A phenylalanine on a target helix, surrounded by other hydrophobic side chains and bordered by glutamates, marks this site on an HPt domain-containing protein from Bacteroidota. The design facing it is a 94-residue minibinder. All structures and binding effects here are computed, and none has been tested at the bench.

Target sequence: MSEKKYTSLTYLKEITGGEDEILKEFITMFFEQLPEFKDGLHEHLNAKRYKELGELAHKAKSSVMTFGMEDLGWKLKELQLKTQKLEDIDSYPDYVSEFDLVISHAERELQEEMDKLK

Starting binder: SRRERLIEEFAEASAGLLEAARKEGFASLSMPSALAIAKLSHLLKNGTPDMAPELRAAIRELIRQLRRDRAGTRSGESKRAIDRLISVTRQAQN

Folding the sequences together gives this model.
């Protein structure tokens, strides 16, 4: 058994009443949004569009925190705040790489949860 | 009844926004908006009269989130879907 878990459905279950169809819809919507976050974060970083990078990080923060990824959410908030002041620009690639890494784990976990839902 | 029509109109406007967002890559619909939609839908279907403060708060929150999404959206189709949902959501205040 894995000791590390990156996601939690606890918050969604509290808000939605735990209905499987609603949970499936949110997980599906998250999967559909992921390419835009991942491709967009890299695109803005590579093009040095740091304002847009931070705005997308803020939107991604909202989505990942919905699924219980609090540590990643706070890192995306840090990135957002740094981009507003153009501080520590050489650190921005590390934030995007961490997003990629955590999301790869989250996708696996959420697919497993989706497979359990009727 | 008036409540049943509101529930139907809200469901239709919500589905229209989701469809527009899928066509245009979800730039127009944030996860907070999706959560606010689900919460308001639940209150419309299952809420009791003594939950009126919760209903009003859910309405205000959904409108707030949709305005944020609208400001970030470039597509006319997505903007119209957002405006439609805001309009229906405001009807729930009455």
């Amino acid at each position: 058994m894995s000791e590390k878990k990156y996601t939690s459905l606890t918050y969604l279950k509290e808000i939605t009443g735990g209905e499987d169809e609603i949970l499936k819809e949110f997980i599906t919507m998250f999967f559909e949004q992921l390419p835009e976050f991942k491709d967009g974060l890299h695109e803005h970083l590579n093009a040095k569009r740091y304002k847009e990078l931070g705005e997308l990080a803020h939107k991604a923060k909202s989505s990942v925190m919905t699924f219980g990824m609090e540590d990643l959410g706070w890192k995306l908030k840090e990135l957002q705040l740094k981009t507003q002041k153009l501080e520590d620009i050489d650190s921005y690639p590390d934030y995007v790489s961490e997003f990629d890494l955590v999301i790869s784990h989250a996708e696996r976990e959420l697919q497993e949860e989706m497979d359990k839902l009727k | 009844s008036r409540r049943e029509r509101l529930i139907e109109e809200f469901a239709e406007a919500s589905a229209g926004l989701l469809e527009a967002a899928r066509k245009e890559g979800f730039a127009s619909l944030s996860m907070p908006s999706a959560l606010a939609i689900a919460k308001l839908s639940h209150l419309l279907k299952n809420g009791t009269p003594d939950m009126a403060p919760e209903l009003r708060a859910a309405i205000r929150e959904l409108i707030r989130q949709l305005r944020r999404d609208r400001a970030g959206t470039r597509s006319g189709e997505s903007k119209r879907a957002i405006d439609r949902l805001i309009s229906v959501t405001r009807q729930a205040q009455n």

At the start, M31, A34, L35 and A38 of the binder's second helix gather around that phenylalanine, target F26. The binder's own F26, in the preceding loop, lies against target M29, E32 and Q33, while binder R22 in the first helix forms a salt bridge with target E32. Each variant is made from the best design so far, the incumbent.

The first variant combines F26Y at that loop position with R68A in the third helix, where the arginine has no lasting target contact. Under these replacements, predicted binding is better, and both are kept. Y26 still rests on target M29 and E32, although the Q33 contact and the R22 salt bridge drop away. The contacts don't explain the gain, and neither replacement can be credited alone.

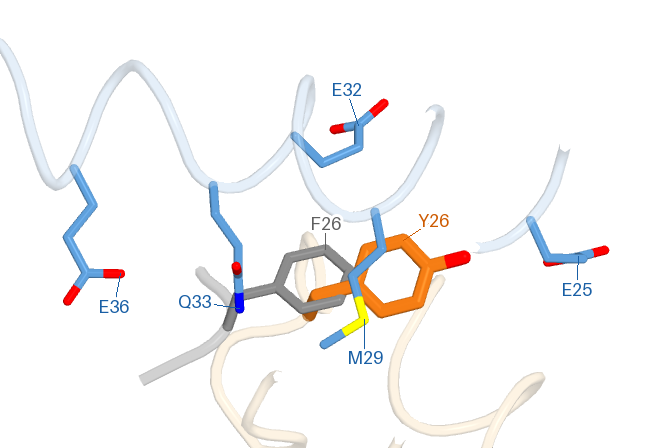
F26Y beside target E25, M29, E32, Q33 and E36, with the old side chain gray, the new one orange and target residues blue. Each close-up shows one of several predicted models, with close polar atoms joined by dashes; the text goes by what most predictions agree on, which may be fewer bonds.

L35R changes a second-helix leucine that touches target Y11, F26 and T66. The variant is predicted to bind far less strongly than the incumbent. No reliable bound arrangement emerges, probably because a charged group is costly to bury in this hydrophobic patch.

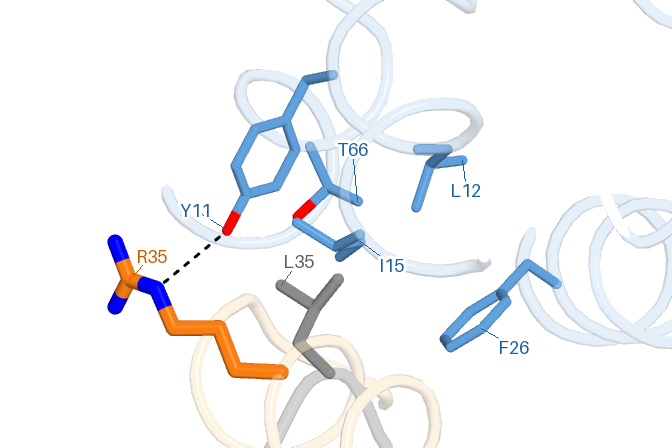
L35R with target Y11, L12, I15, F26 and T66.

R22D reverses the charge of the first-helix arginine, currently without a steady target partner. The modelled interface is plausibly far less stable, and R22 stays. The binder's placement becomes uncertain; one possible cause is repulsion between the aspartate and nearby target glutamates.

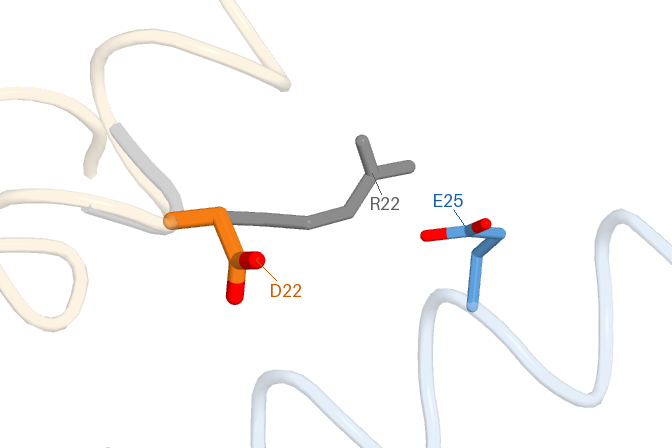
R22D near target E25, with the variant laid onto the earlier pose.

Y26F removes the hydroxyl from the loop tyrosine lying on target M29 and E32. Set against the incumbent, this variant is a roughly equivalent binder in the prediction, so Y26 remains. The contact with target Q33 and the R22 bridge to E32 return, while binder L29 loses target M29. Either ring seems adequate at this stage.

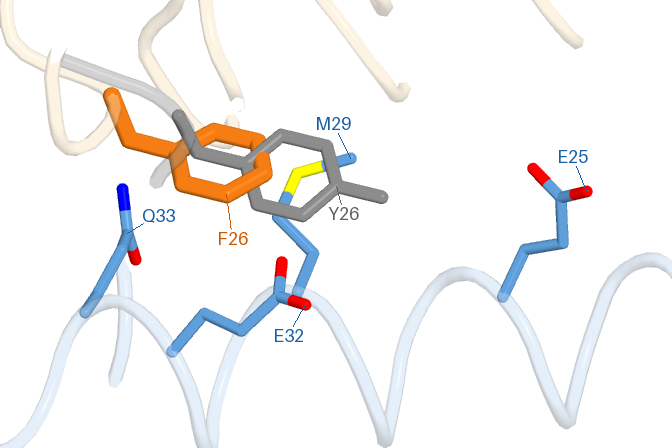
Y26F with target E25, M29, E32 and Q33.

M31Q replaces the second-helix methionine nestled among target F26, M29, F30, S63 and T66. The computed call is greatly weakened binding, with no dependable docking. Glutamine has a similar length, but its polar amide presumably suits this largely nonpolar pocket poorly.

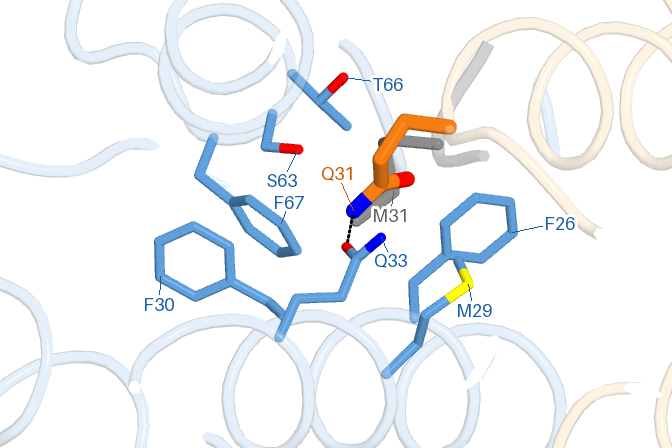
M31Q amid target F26, M29, F30, S63, T66 and F67.

R22N and Y26H come together, changing an arginine with no stable contact and the tyrosine on target M29 and E32. Probably they leave the binder holding much less tightly, as modelled. No convincing complex forms, and the lost charge, the smaller and more polar ring, or both could be responsible.

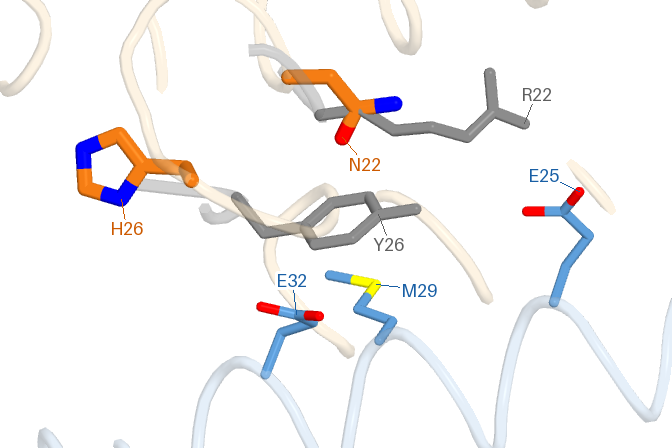
R22N and Y26H laid onto the earlier pose, near target E25, M29 and E32.

H42R alters a second-helix histidine that only grazes target I15 and G17. Under H42R, predicted binding is better, and it joins the incumbent. The arginine settles against G17, suggesting that its extra length helps it reach this target loop.

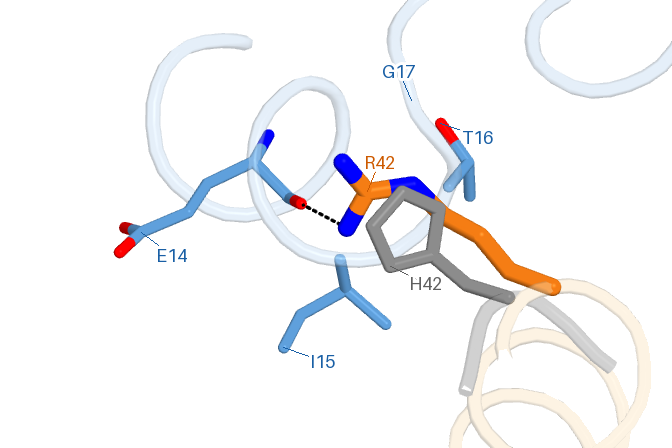
H42R with target E14, I15, T16 and G17.

A27K lengthens a binder loop residue that just brushes target K59. The variant is expected to bind more strongly than the incumbent and takes its place. The lysine makes only glancing contact with target E36 and K59. Attraction to E36 may help, but no firm salt bridge appears.

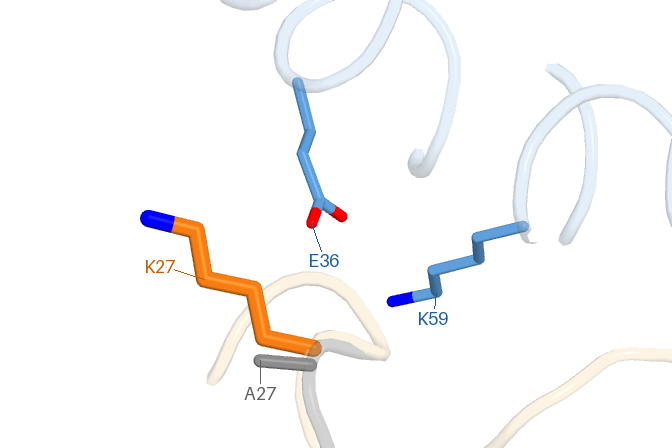
A27K near target E36 and K59.

R22Y removes an arginine that, in the present incumbent, again pairs with target E32. The modelled interface is plausibly less stable, so R22 is retained. Tyrosine finds no lasting partner. As with aspartate, the result suggests that this acidic edge prefers a positive side chain.

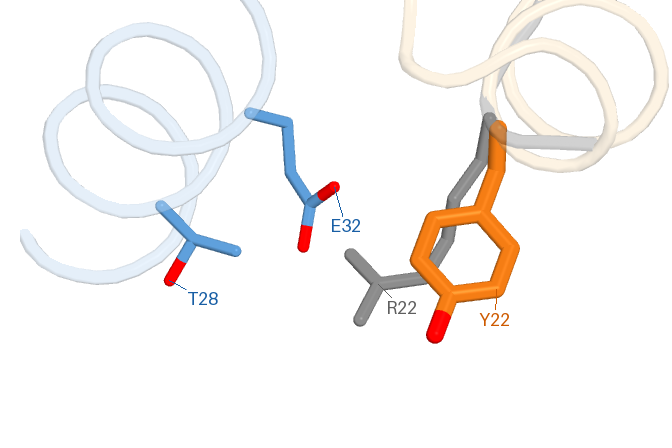
R22Y near target T28 and E32.

S30I changes the loop serine just before the second helix, in light contact with target M29 and Q33. Against the incumbent, the variant is a far weaker predicted binder. It has no well-defined placement; a bulky, branched side chain may crowd the turn or disturb the start of the helix.

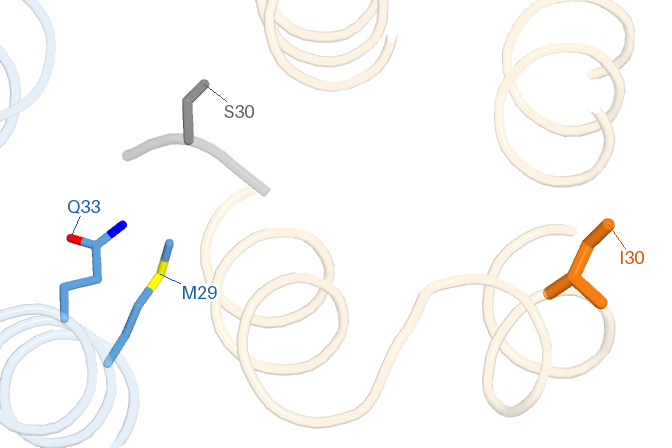
S30I laid onto the earlier pose, beside target M29 and Q33.

M31W puts a large ring where methionine fits among target F26, M29, F30, S63, T66 and F67. Computed binding is sharply weakened. Tryptophan keeps those neighbors, adds target S62 and hydrogen-bonds to Q33, but binder L29 loses its backbone bond to Q33, P32 leaves target S62, and R42 leaves target T16. The extra bulk apparently unseats the surrounding interface.

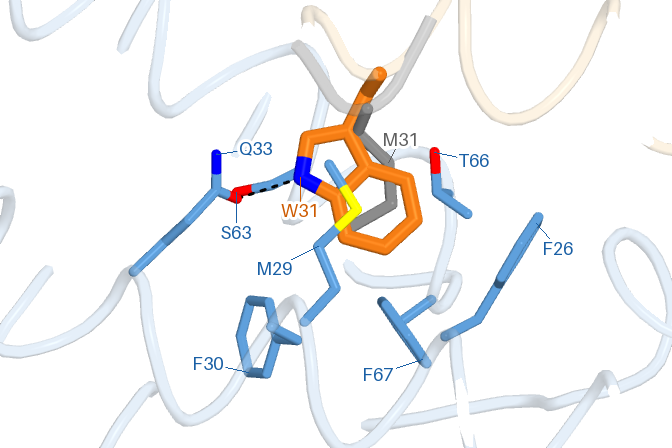
M31W amid target F26, M29, F30, Q33, S63, T66 and F67.

M51Q changes a binder loop methionine with no persistent target contact. Probably it leaves the binder bound more tightly, according to the prediction, and it is carried forward. Q51 doesn't engage the target either, yet R22 now bridges to target E25, and Y26 hydrogen-bonds to E25 and makes a backbone bond with Q33. Binder R42 loses a bond to the target I15 backbone. Any effect seems indirect, and its mechanism is unclear.

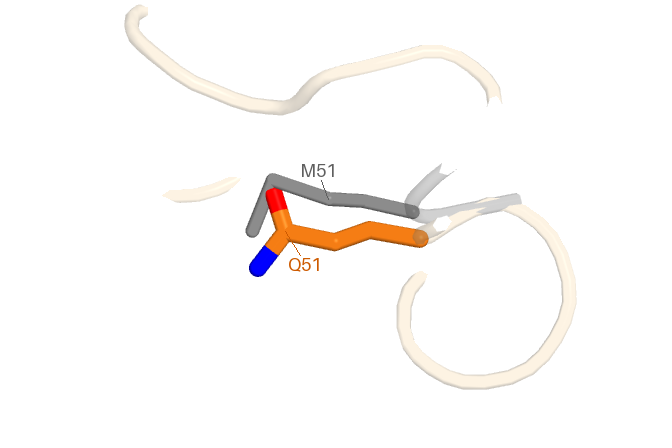
M51Q, with no target residue close enough to draw.

Y26S removes the ring that now lies along target T28, M29 and E32, in a residue bonded to E25 and Q33. Under Y26S, predicted binding is much worse. Serine merely skims E32, and although binder K39 gains target I15, the R22 bridge and packing by binder L29 and A38 suffer. The ring likely helps seat its neighbors.

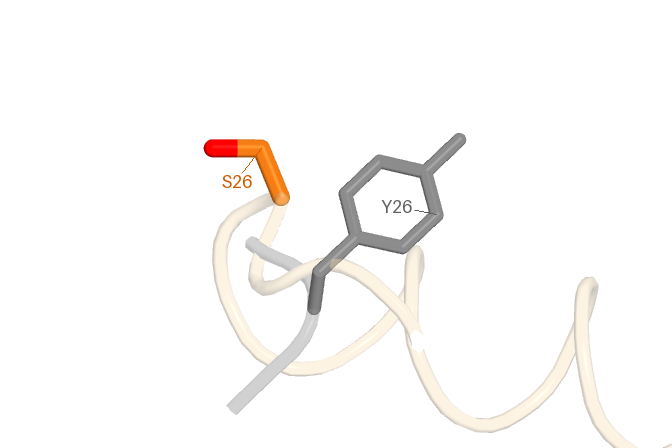
Y26S, with the old binder laid onto the new pose and no target residue near enough to draw.

Y26I swaps the same tyrosine, with its bond to target E25, for a branched hydrophobe. This variant is computed to bind far less strongly than the incumbent. Isoleucine sits instead against target Q33, E36 and F37, while binder R22, A38 and R42 lose their links to target E25, T16 and E14, respectively. Hydrophobicity alone seems no substitute for a flat ring.

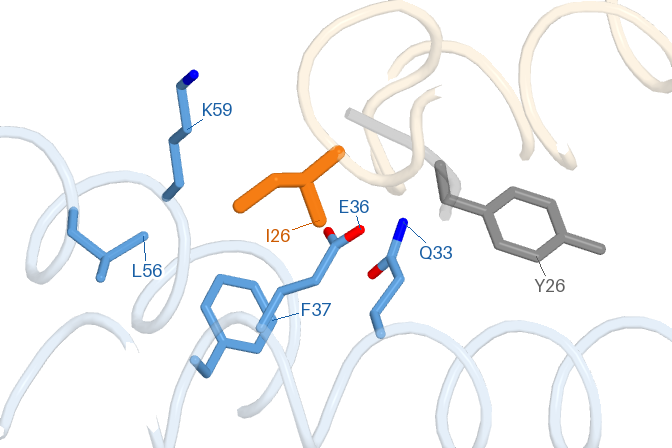
Y26I near target Q33, E36, F37, L56 and K59, with the old binder laid onto the new pose.

Y26Q and A34L change that tyrosine together with a second-helix alanine tucked against target F26 and M29. The modelled interface is plausibly much less stable. The binder sits differently, with L34 on target I15 and Q26 unengaged. Ring loss and crowding are both possible causes and can't be separated here.

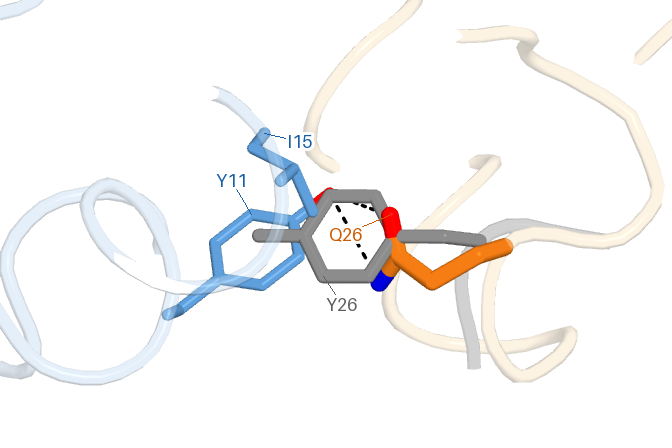
Y26Q with target Y11 and I15, the old binder laid onto the new pose.

A38R enlarges a second-helix alanine facing target T16 and F26. Beside the incumbent, it is a far weaker predicted binder. Arginine reaches target I22 and F26, but binder R22 and Y26 lose their bonds to target E25, and R42 comes off G17. There is probably too little room for it.

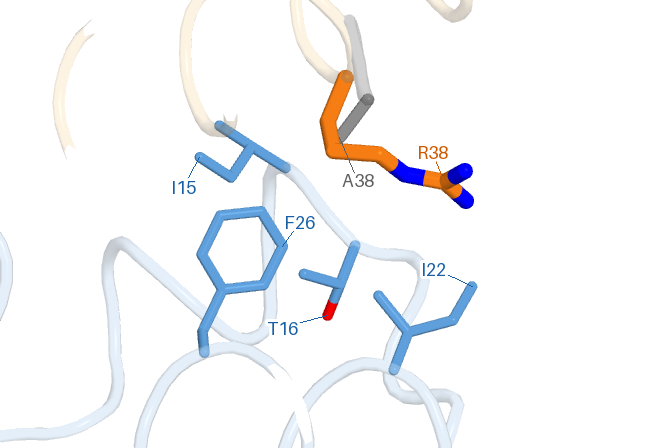
A38R with target I15, T16, I22 and F26.

L35T shortens the leucine now resting on target I15, F26 and T66. The computed call is severely weakened binding, without a trustworthy bound position. Taken with L35R, this suggests the patch needs a nonpolar side chain with enough reach.

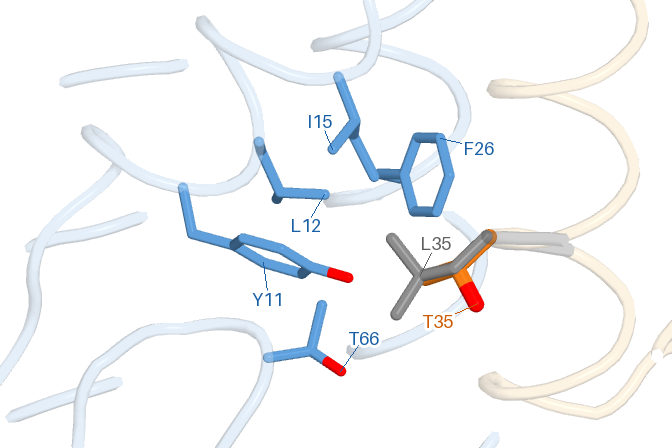
L35T with target Y11, L12, I15, F26 and T66.

The best design overall carries F26Y, A27K, H42R, M51Q and R68A. It is predicted to bind far better than the start, with a confidently modelled interface.

Final binder: SRRERLIEEFAEASAGLLEAARKEGYKSLSMPSALAIAKLSRLLKNGTPDQAPELRAAIRELIRQLRADRAGTRSGESKRAIDRLISVTRQAQN

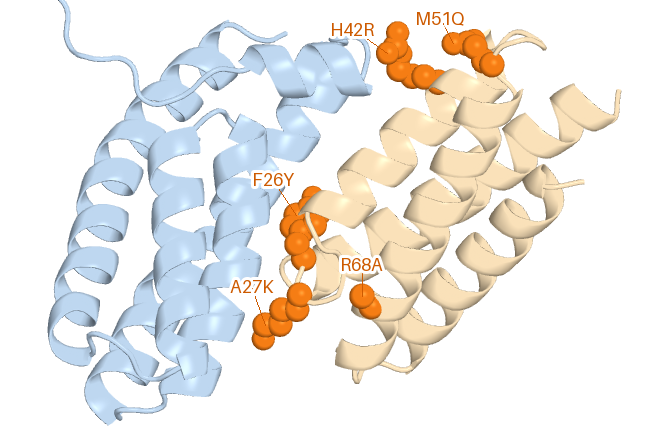
The final complex, target pale blue and binder pale orange, with side chains that differ from the start as orange spheres.

For this target, the predictions favor a closely fitted hydrophobic face around its F26. Binder M31 supplies a flexible nonpolar chain, L35 covers the neighboring patch, and P32 meets target S62. A small residue is favored at binder position 38 and possibly at 34, which is never changed alone.

Around that core, they favor tyrosine or phenylalanine at binder position 26, over target M29 and E32, with tyrosine also able to bond to E25. Binder L29 adds packing and a backbone bond beside it. Long, positive side chains suit the edges: binder R22 by target E25 and E32, K27 near target E36, and R42 at target E14 to G17. The predictions argue against polar residues at binder positions 31 and 35, extra bulk at 30, 31 and 38, losing the ring at 26, and removing or reversing the charge at 22.